Side-chain changes in a minibinder against UDP-N-acetylglucosamine kinase

Our target was a UDP-N-acetylglucosamine kinase from an unclassified Bacteroidota, possibly just one domain of it. The site was mostly helical, with flanking loops, and mixed hydrophobic with polar side chains.

The target sequence: MKILLFGSIAAGKTTIAQELSRQHPAFEIISIDDFRKKHGDYTLDGEKTAIENFVGAIKNNSNQIIEASGLGIPGSEIYEKIAGFGEDTVLLIILYVQINEIKKRIKDKVWDTPFPGKQENLDRIIQTINFGIQFGNIPMTWSELPNVTILQIENKDIETKKFILKTINNYIKLKPLKILGKKNQHKI

The starting binder, 64 residues long: MSEEELREKLKKIAENTGIPVVESLEELKKFVEEKMEEYKKSGDELLFEFSYDAFEEFLKKFFK

Folding the sequences together gives this model.
Amino acid sequence: MKILLFGSIAAGKTTIAQELSRQHPAFEIISIDDFRKKHGDYTLDGEKTAIENFVGAIKNNSNQIIEASGLGIPGSEIYEKIAGFGEDTVLLIILYVQINEIKKRIKDKVWDTPFPGKQENLDRIIQTINFGIQFGNIPMTWSELPNVTILQIENKDIETKKFILKTINNYIKLKPLKILGKKNQHKI
Amino acid sequence: MSEEELREKLKKIAENTGIPVVESLEELKKFVEEKMEEYKKSGDELLFEFSYDAFEEFLKKFFK
Repeated sequence: MKILLFGSIAAGKTTIAQELSRQHPAFEIISIDDFRKKHGDYTLDGEKTAIENFVGAIKNNSNQIIEASGLGIPGSEIYEKIAGFGEDTVLLIILYVQINEIKKRIKDKVWDTPFPGKQENLDRIIQTINFGIQFGNIPMTWSELPNVTILQIENKDIETKKFILKTINNYIKLKPLKILGKKNQHKI
Repeated sequence: MSEEELREKLKKIAENTGIPVVESLEELKKFVEEKMEEYKKSGDELLFEFSYDAFEEFLKKFFK
């Protein structure tokens, strides 16, 4: 099973991923930010290396929580890889937060990642991601896959975060038993 | 769509994205084109490479 946590910078993706992994130890967190810290060097070549290693960690028939914005080259490469699996079920959560709330959430955070690199680019990348979520094709593109359930939601407060966690937990618990050996012999 | 419905949508877009409140979709297009040019001229390859797809998809979708 794949749980995709896409969305805005500071939308709560990491917090939700960590809580889900704690509650469901069978799920591995695959976060692009970890690969950027390991392979990134503030250049385009370092970013490409980070993306290659990140996508390389995505595995068919593995329980994985995948954390990214869902946009750009990384978003396209996640889609292409997961589309090629054909058997894994996917829950896609697209987390959205308004720009002014993002700025409040990051106000006291130390910014230390190879992407978006410079502090002056942080505001530009925040705007670009929110623009891409508002006008982009993430729900339309991912809805073409037969095994995808999509929830797009503004993560505005603690009650919304609790709802998101409850929804994901119910999805994991209520998932039909899917045995690899069956391979959908009755067609899905 | 009424003029009021369009204005409310454009206001909500501004709240969601940090784009200035614009009066029309043509003004929104102009803002996007200006941002693409600004980011290209910045000389930051990471910024431009990441943002190009988001802005280009919008322009293709709404302004073929």

All the structures and outcomes you will meet were computed, and none was measured. Each design was made from the best design so far and compared with it.

Design 1. We began with L47S/F58M. Binder Leu47 lay against target Asn121, Arg124 and Ile125, and Phe58 against Phe131 and Phe135. Under these substitutions, predicted affinity moved sharply downward. No reliable bound structure emerged. Serine probably left hydrophobic surface uncovered, though methionine may have shared the blame.

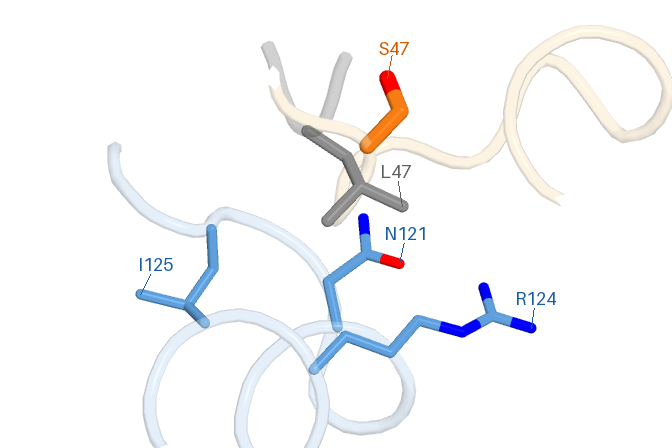
L47S, overlaid on the earlier pose, near Asn121, Arg124 and Ile125, with the old side chain gray, the new orange and target residues blue. Each close-up shows one of several predicted models, with close polar atoms joined by dashes; a bond that most other predictions lack is treated as absent in the text.

Design 2. K61R replaced a lysine that hydrogen-bonded to target Asn137. What it did, basically, was boost predicted binding. Arginine rested on target Met140, perhaps because its long side chain and flat guanidinium could cover more surface. We kept it.

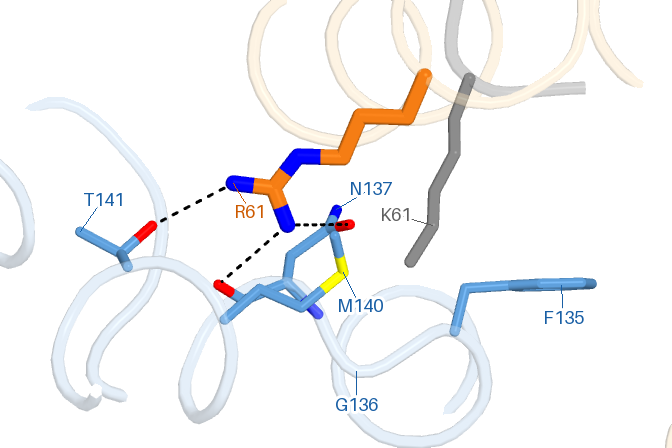
K61R near target Asn137, Met140 and Thr141.

Design 3. Next came I19Y/E57L. Binder Ile19, in a loop, touched target Gln127, and Glu57 touched Asn137. For this binder, modelled association was favored over the best design so far. Tyr19 spanned Gln127 and Phe131, while Leu57 stayed against Asn137. Either the added aromatic contact or the removal of an interface charge could have helped. Both were carried forward.

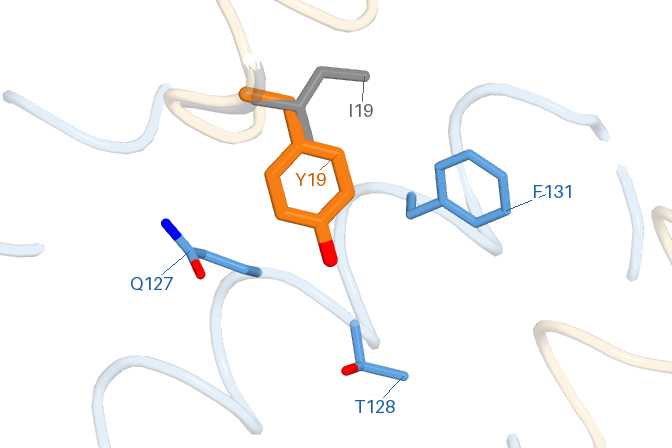
I19Y beside target Gln127, Thr128 and Phe131.

Design 4. In L10F/E45P, binder Leu10 had no lasting target contact, and Glu45 leaned on target Leu44. The predicted effect was to strengthen binding. Phe10 still made no consistent contact and Pro45 stayed on Leu44, but neighboring binder Asp44 gained hydrogen bonds to the backbone of target Gly117 and Lys118. Proline may have steadied the start of the third helix, though its effect was not isolated. We kept both.

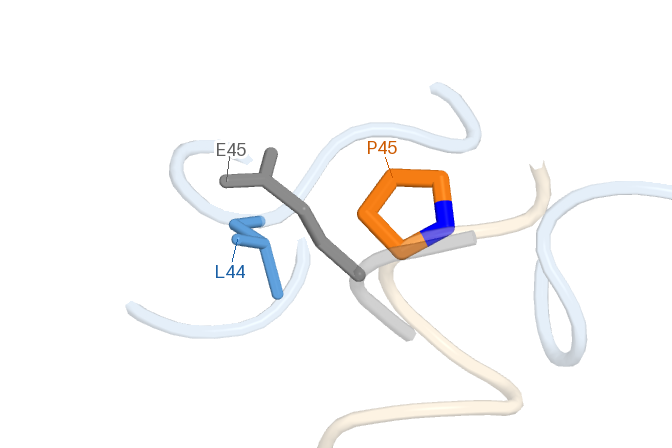
E45P beside target Leu44.

Design 5. Y19F/L47F altered the tyrosine on target Gln127 and Phe131 and the leucine on Asn121, Arg124 and Ile125. Under this pair, computed affinity fell steeply. Both phenylalanines retained those partners, and Phe47 added a backbone hydrogen bond to target Pro116, but binder Asp44 and Leu46 lost Gly117. The ring at 47 may have disturbed the fit to that loop, or the tyrosine hydroxyl may have mattered.

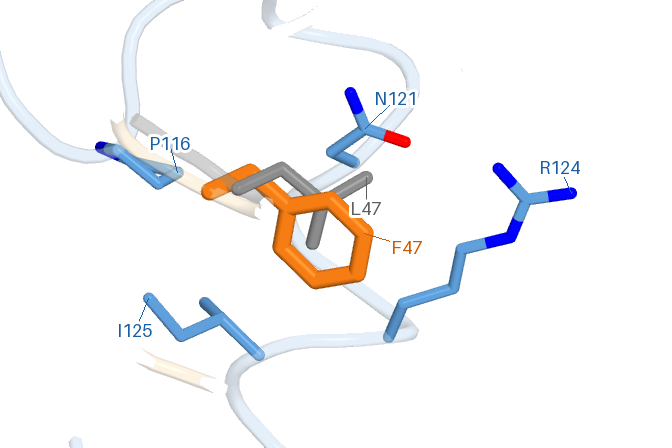
L47F among target Pro116, Asn121, Arg124 and Ile125.

Design 6. With A54V/F58V, we came to an alanine that only grazed target Thr128 and the phenylalanine on Phe131 and Phe135. What this did was boost predicted binding. Val54 nestled against target Leu71 and Thr128, and Val58 kept both aromatic partners. Binder Lys12 and Ile13 gained contact with those rings, while Leu28 lost it. Growing one side chain and shrinking another a turn away plausibly let the helix seat better. Both valines stayed.

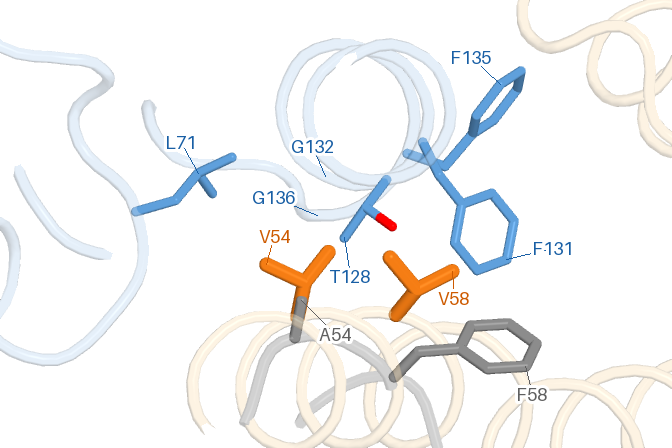
F58V and A54V facing target Leu71, Thr128, Phe131 and Phe135.

Design 7. K9L/L47Y changed a lysine that brushed target Phe135 and the leucine on Asn121, Arg124 and Ile125, whose backbone now bonded to Pro116. Predicted association was strongly disfavored relative to the best design so far. The complex could not be modelled convincingly. Serine, phenylalanine and tyrosine at 47 had now all fared badly, suggesting a space shaped for leucine, although each came with another substitution.

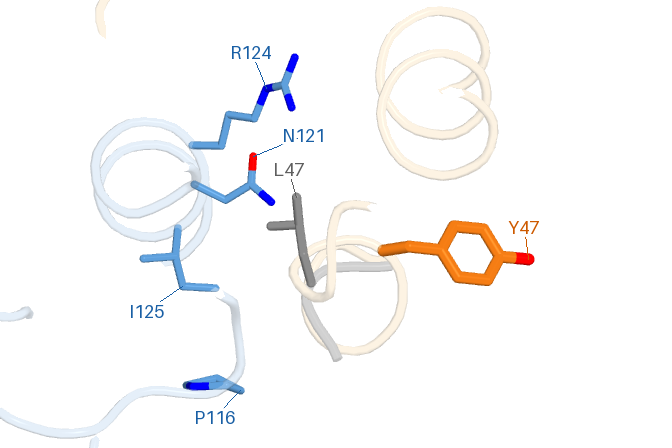
L47Y, overlaid on the earlier pose, near target Pro116, Asn121, Arg124 and Ile125.

Design 8. P45W/V58E replaced the proline on target Leu44 and the valine on Phe131 and Phe135. The expected effect was to weaken binding greatly. No trustworthy binding arrangement was found. Burying a carboxylate against aromatic rings was probably costly, and losing the proline may have added to that.

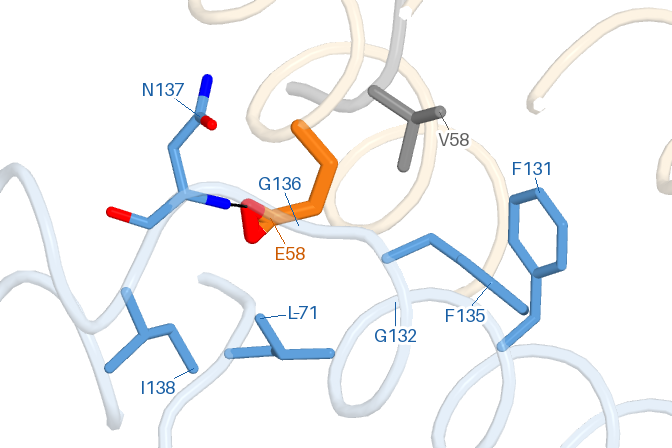
V58E near target Phe131, Gly132 and Phe135.

Design 9. In I13V/L46I, binder Ile13 touched target Phe131 and Phe135, while Leu46 lay among Tyr42, Thr43, Leu44, Glu47, Pro116 and Gly117. Under these substitutions, predicted affinity moved downward. Val13 kept its partners and added Gln134. Ile46 gained Phe115 but lost Leu44 and Glu47, and binder Phe50 left Pro116. Branching nearer the backbone may have suited this pocket less well.

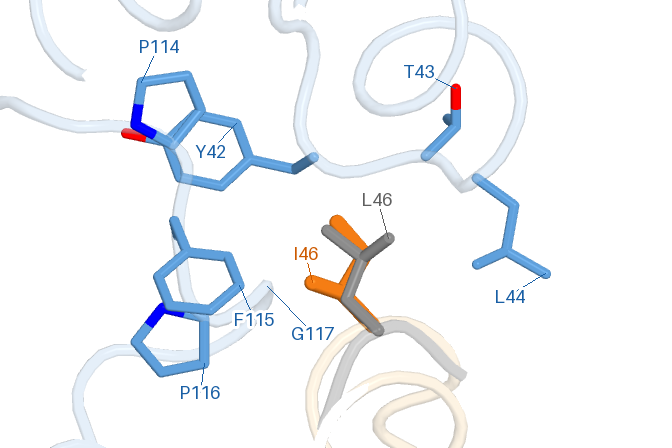
L46I near target Tyr42, Thr43, Phe115 and Pro116.

Design 10. L46I/K64E paired that same pocket substitution with one at the terminal lysine, which had no regular target partner. What it did was reduce modelled binding. Glu64 also stayed clear. Ile46 kept all of leucine's partners this time and added Phe115, yet binder Phe50 again left Pro116. The recurrence pointed toward isoleucine, without proving it responsible.

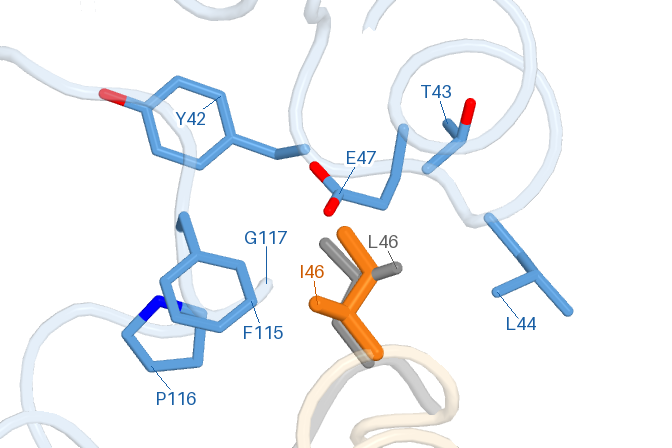
L46I among target Tyr42, Leu44, Glu47 and Phe115.

Design 11. Then came N16K/V54A. Binder Asn16 hydrogen-bonded to target Gln98 and Gln134 and, through its backbone, to Asn130; Val54 touched Leu71 and Thr128. Computed association was heavily disfavored against the best design so far. Lys16 merely touched Gln134. Ala54 made a backbone hydrogen bond to target Asn137 but lost valine's packing. An amide both donates and accepts hydrogen bonds, which lysine cannot, so both losses could have contributed.

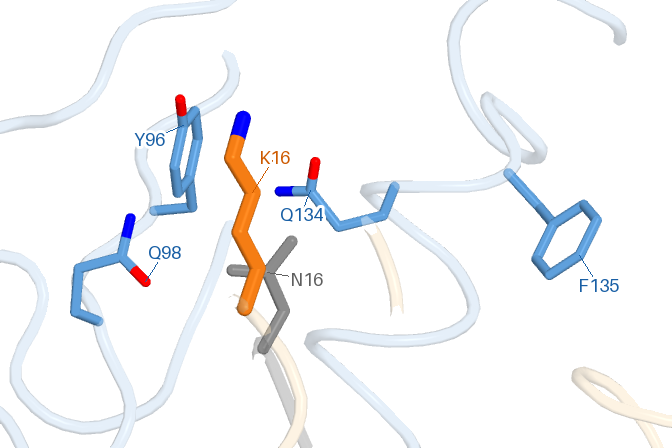
N16K near target Tyr96, Gln98 and Gln134.

Design 12. T17A changed a threonine that sat against target Asn130 and Phe131, its backbone hydrogen-bonded to Gln127. The predicted effect was to weaken binding substantially. Alanine still touched Asn130 and Phe131, but the bond to Gln127 disappeared. Threonine's shape may have held this stretch of backbone in position.

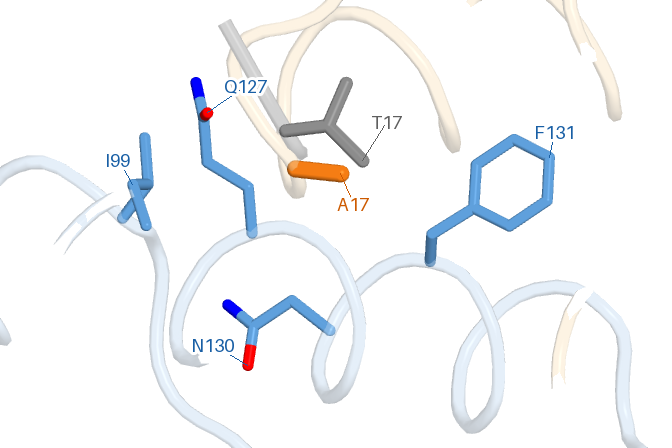
T17A beside target Gln127, Asn130 and Phe131.

Design 13. Y19L/L46I replaced the tyrosine on target Gln127 and Phe131 and the leucine between the target's Tyr42 and Pro116 regions. Under this pair, expected affinity dropped a long way. Leu19 lost Gln127, and Ile46 traded Leu44 for Phe115. The drop exceeded those of the earlier isoleucine designs, hinting that tyrosine's reach mattered too.

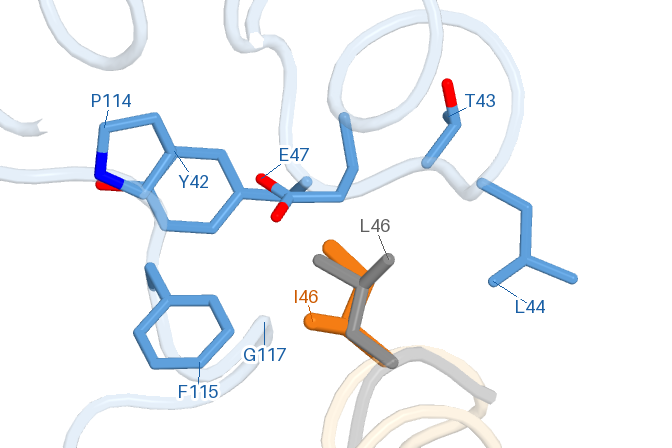
L46I near target Tyr42, Thr43, Glu47 and Phe115.

Design 14. T17Y returned to the threonine beside target Gln127, Asn130 and Phe131. What it did was greatly reduce predicted binding. Tyrosine kept the packing and hydrogen-bonded to the backbone of Asn130, but the Gln127 bond vanished, as did binder Asn16's bond to Asn130. With smaller and larger residues both losing ground, this position appeared to need threonine's particular fit.

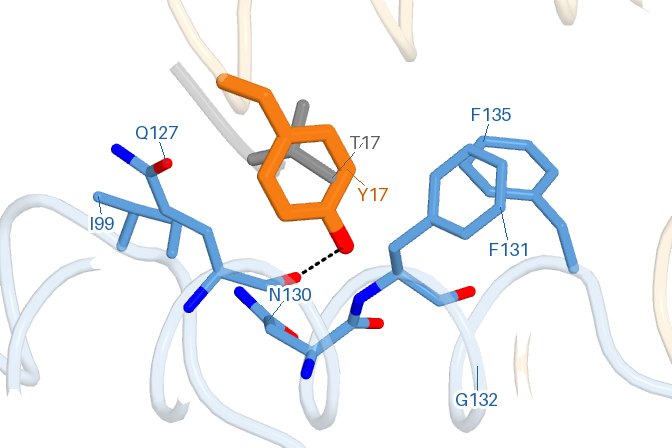
T17Y beside target Gln127, Asn130 and Phe131.

Design 15. P45F/L46F changed the proline on target Leu44 and the leucine spanning the Tyr42 and Pro116 regions. Modelled association was disfavored relative to the best design so far. Phe45 made no sustained contact. Phe46 lay against target Phe115, Pro116, Gly117 and Ile125, abandoning Tyr42, Thr43, Leu44 and Glu47. The ring apparently served only one side of the pocket.

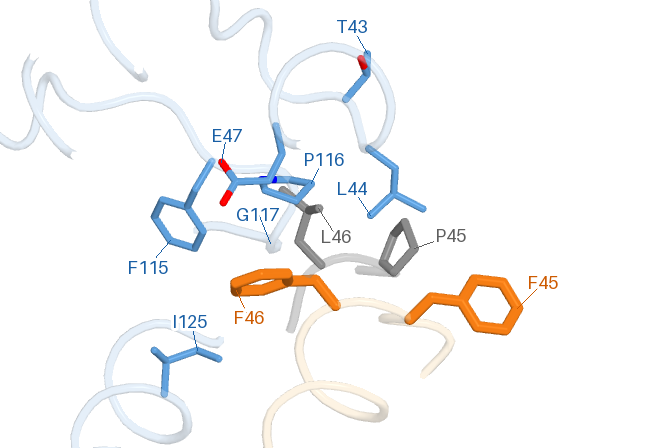
L46F and P45F near target Leu44, Phe115, Pro116 and Ile125.

Design 16. In E49P/V58W, binder Glu49 touched target Leu44, and Val58 touched Phe131 and Phe135. The computed effect was to weaken binding severely. No dependable complex appeared. Unlike at 45, proline here lay far enough into the helix to disrupt its hydrogen bonding. Tryptophan might also have crowded a position that had accepted phenylalanine.

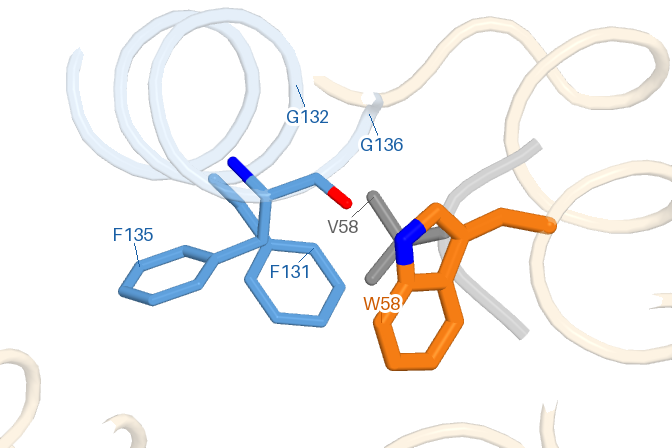
V58W, overlaid on the earlier pose, near target Phe131 and Phe135.

The best overall was design 6, carrying L10F/I19Y/E45P/A54V/E57L/F58V/K61R. It was predicted to bind far better than the start, with a confidently modelled interface.

Its sequence: MSEEELREKFKKIAENTGYPVVESLEELKKFVEEKMEEYKKSGDPLLFEFSYDVFELVLKRFFK

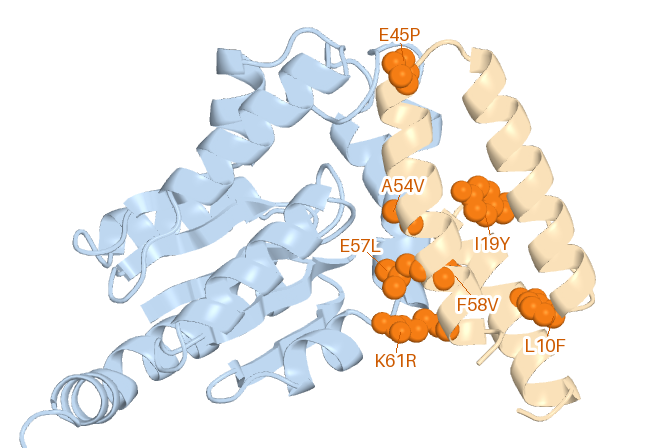
The final complex, with the target pale blue, the binder pale orange and side chains differing from the start as orange spheres.

So what did this target want? The predictions favored hydrophobic side chains of the right shape along the binder's third helix: Leu46 between the target's Tyr42 and Pro116 regions, Leu47 against Ile125, and Val54 against Leu71 and Thr128. Phe50, never varied, also packed there. Target Phe131 and Phe135 were covered by binder Ile13 and Val58, with Tyr19 bridging Phe131 and Gln127.

Around that core, they favored Asn16's amide facing target Gln98 and Gln134, threonine at 17, and arginine at 61 reaching Met140. Pro45 and Leu57 came in favorable pairs, and binder Glu38 and Asp44 supplied polar links to target Arg124 and Asn121.

The predictions argued against replacing Thr17 with alanine or tyrosine. Less certainly, because these substitutions came in pairs, they argued against isoleucine or phenylalanine at 46, serine or aromatics at 47, lysine at 16, glutamate or tryptophan at 58, and proline in mid-helix.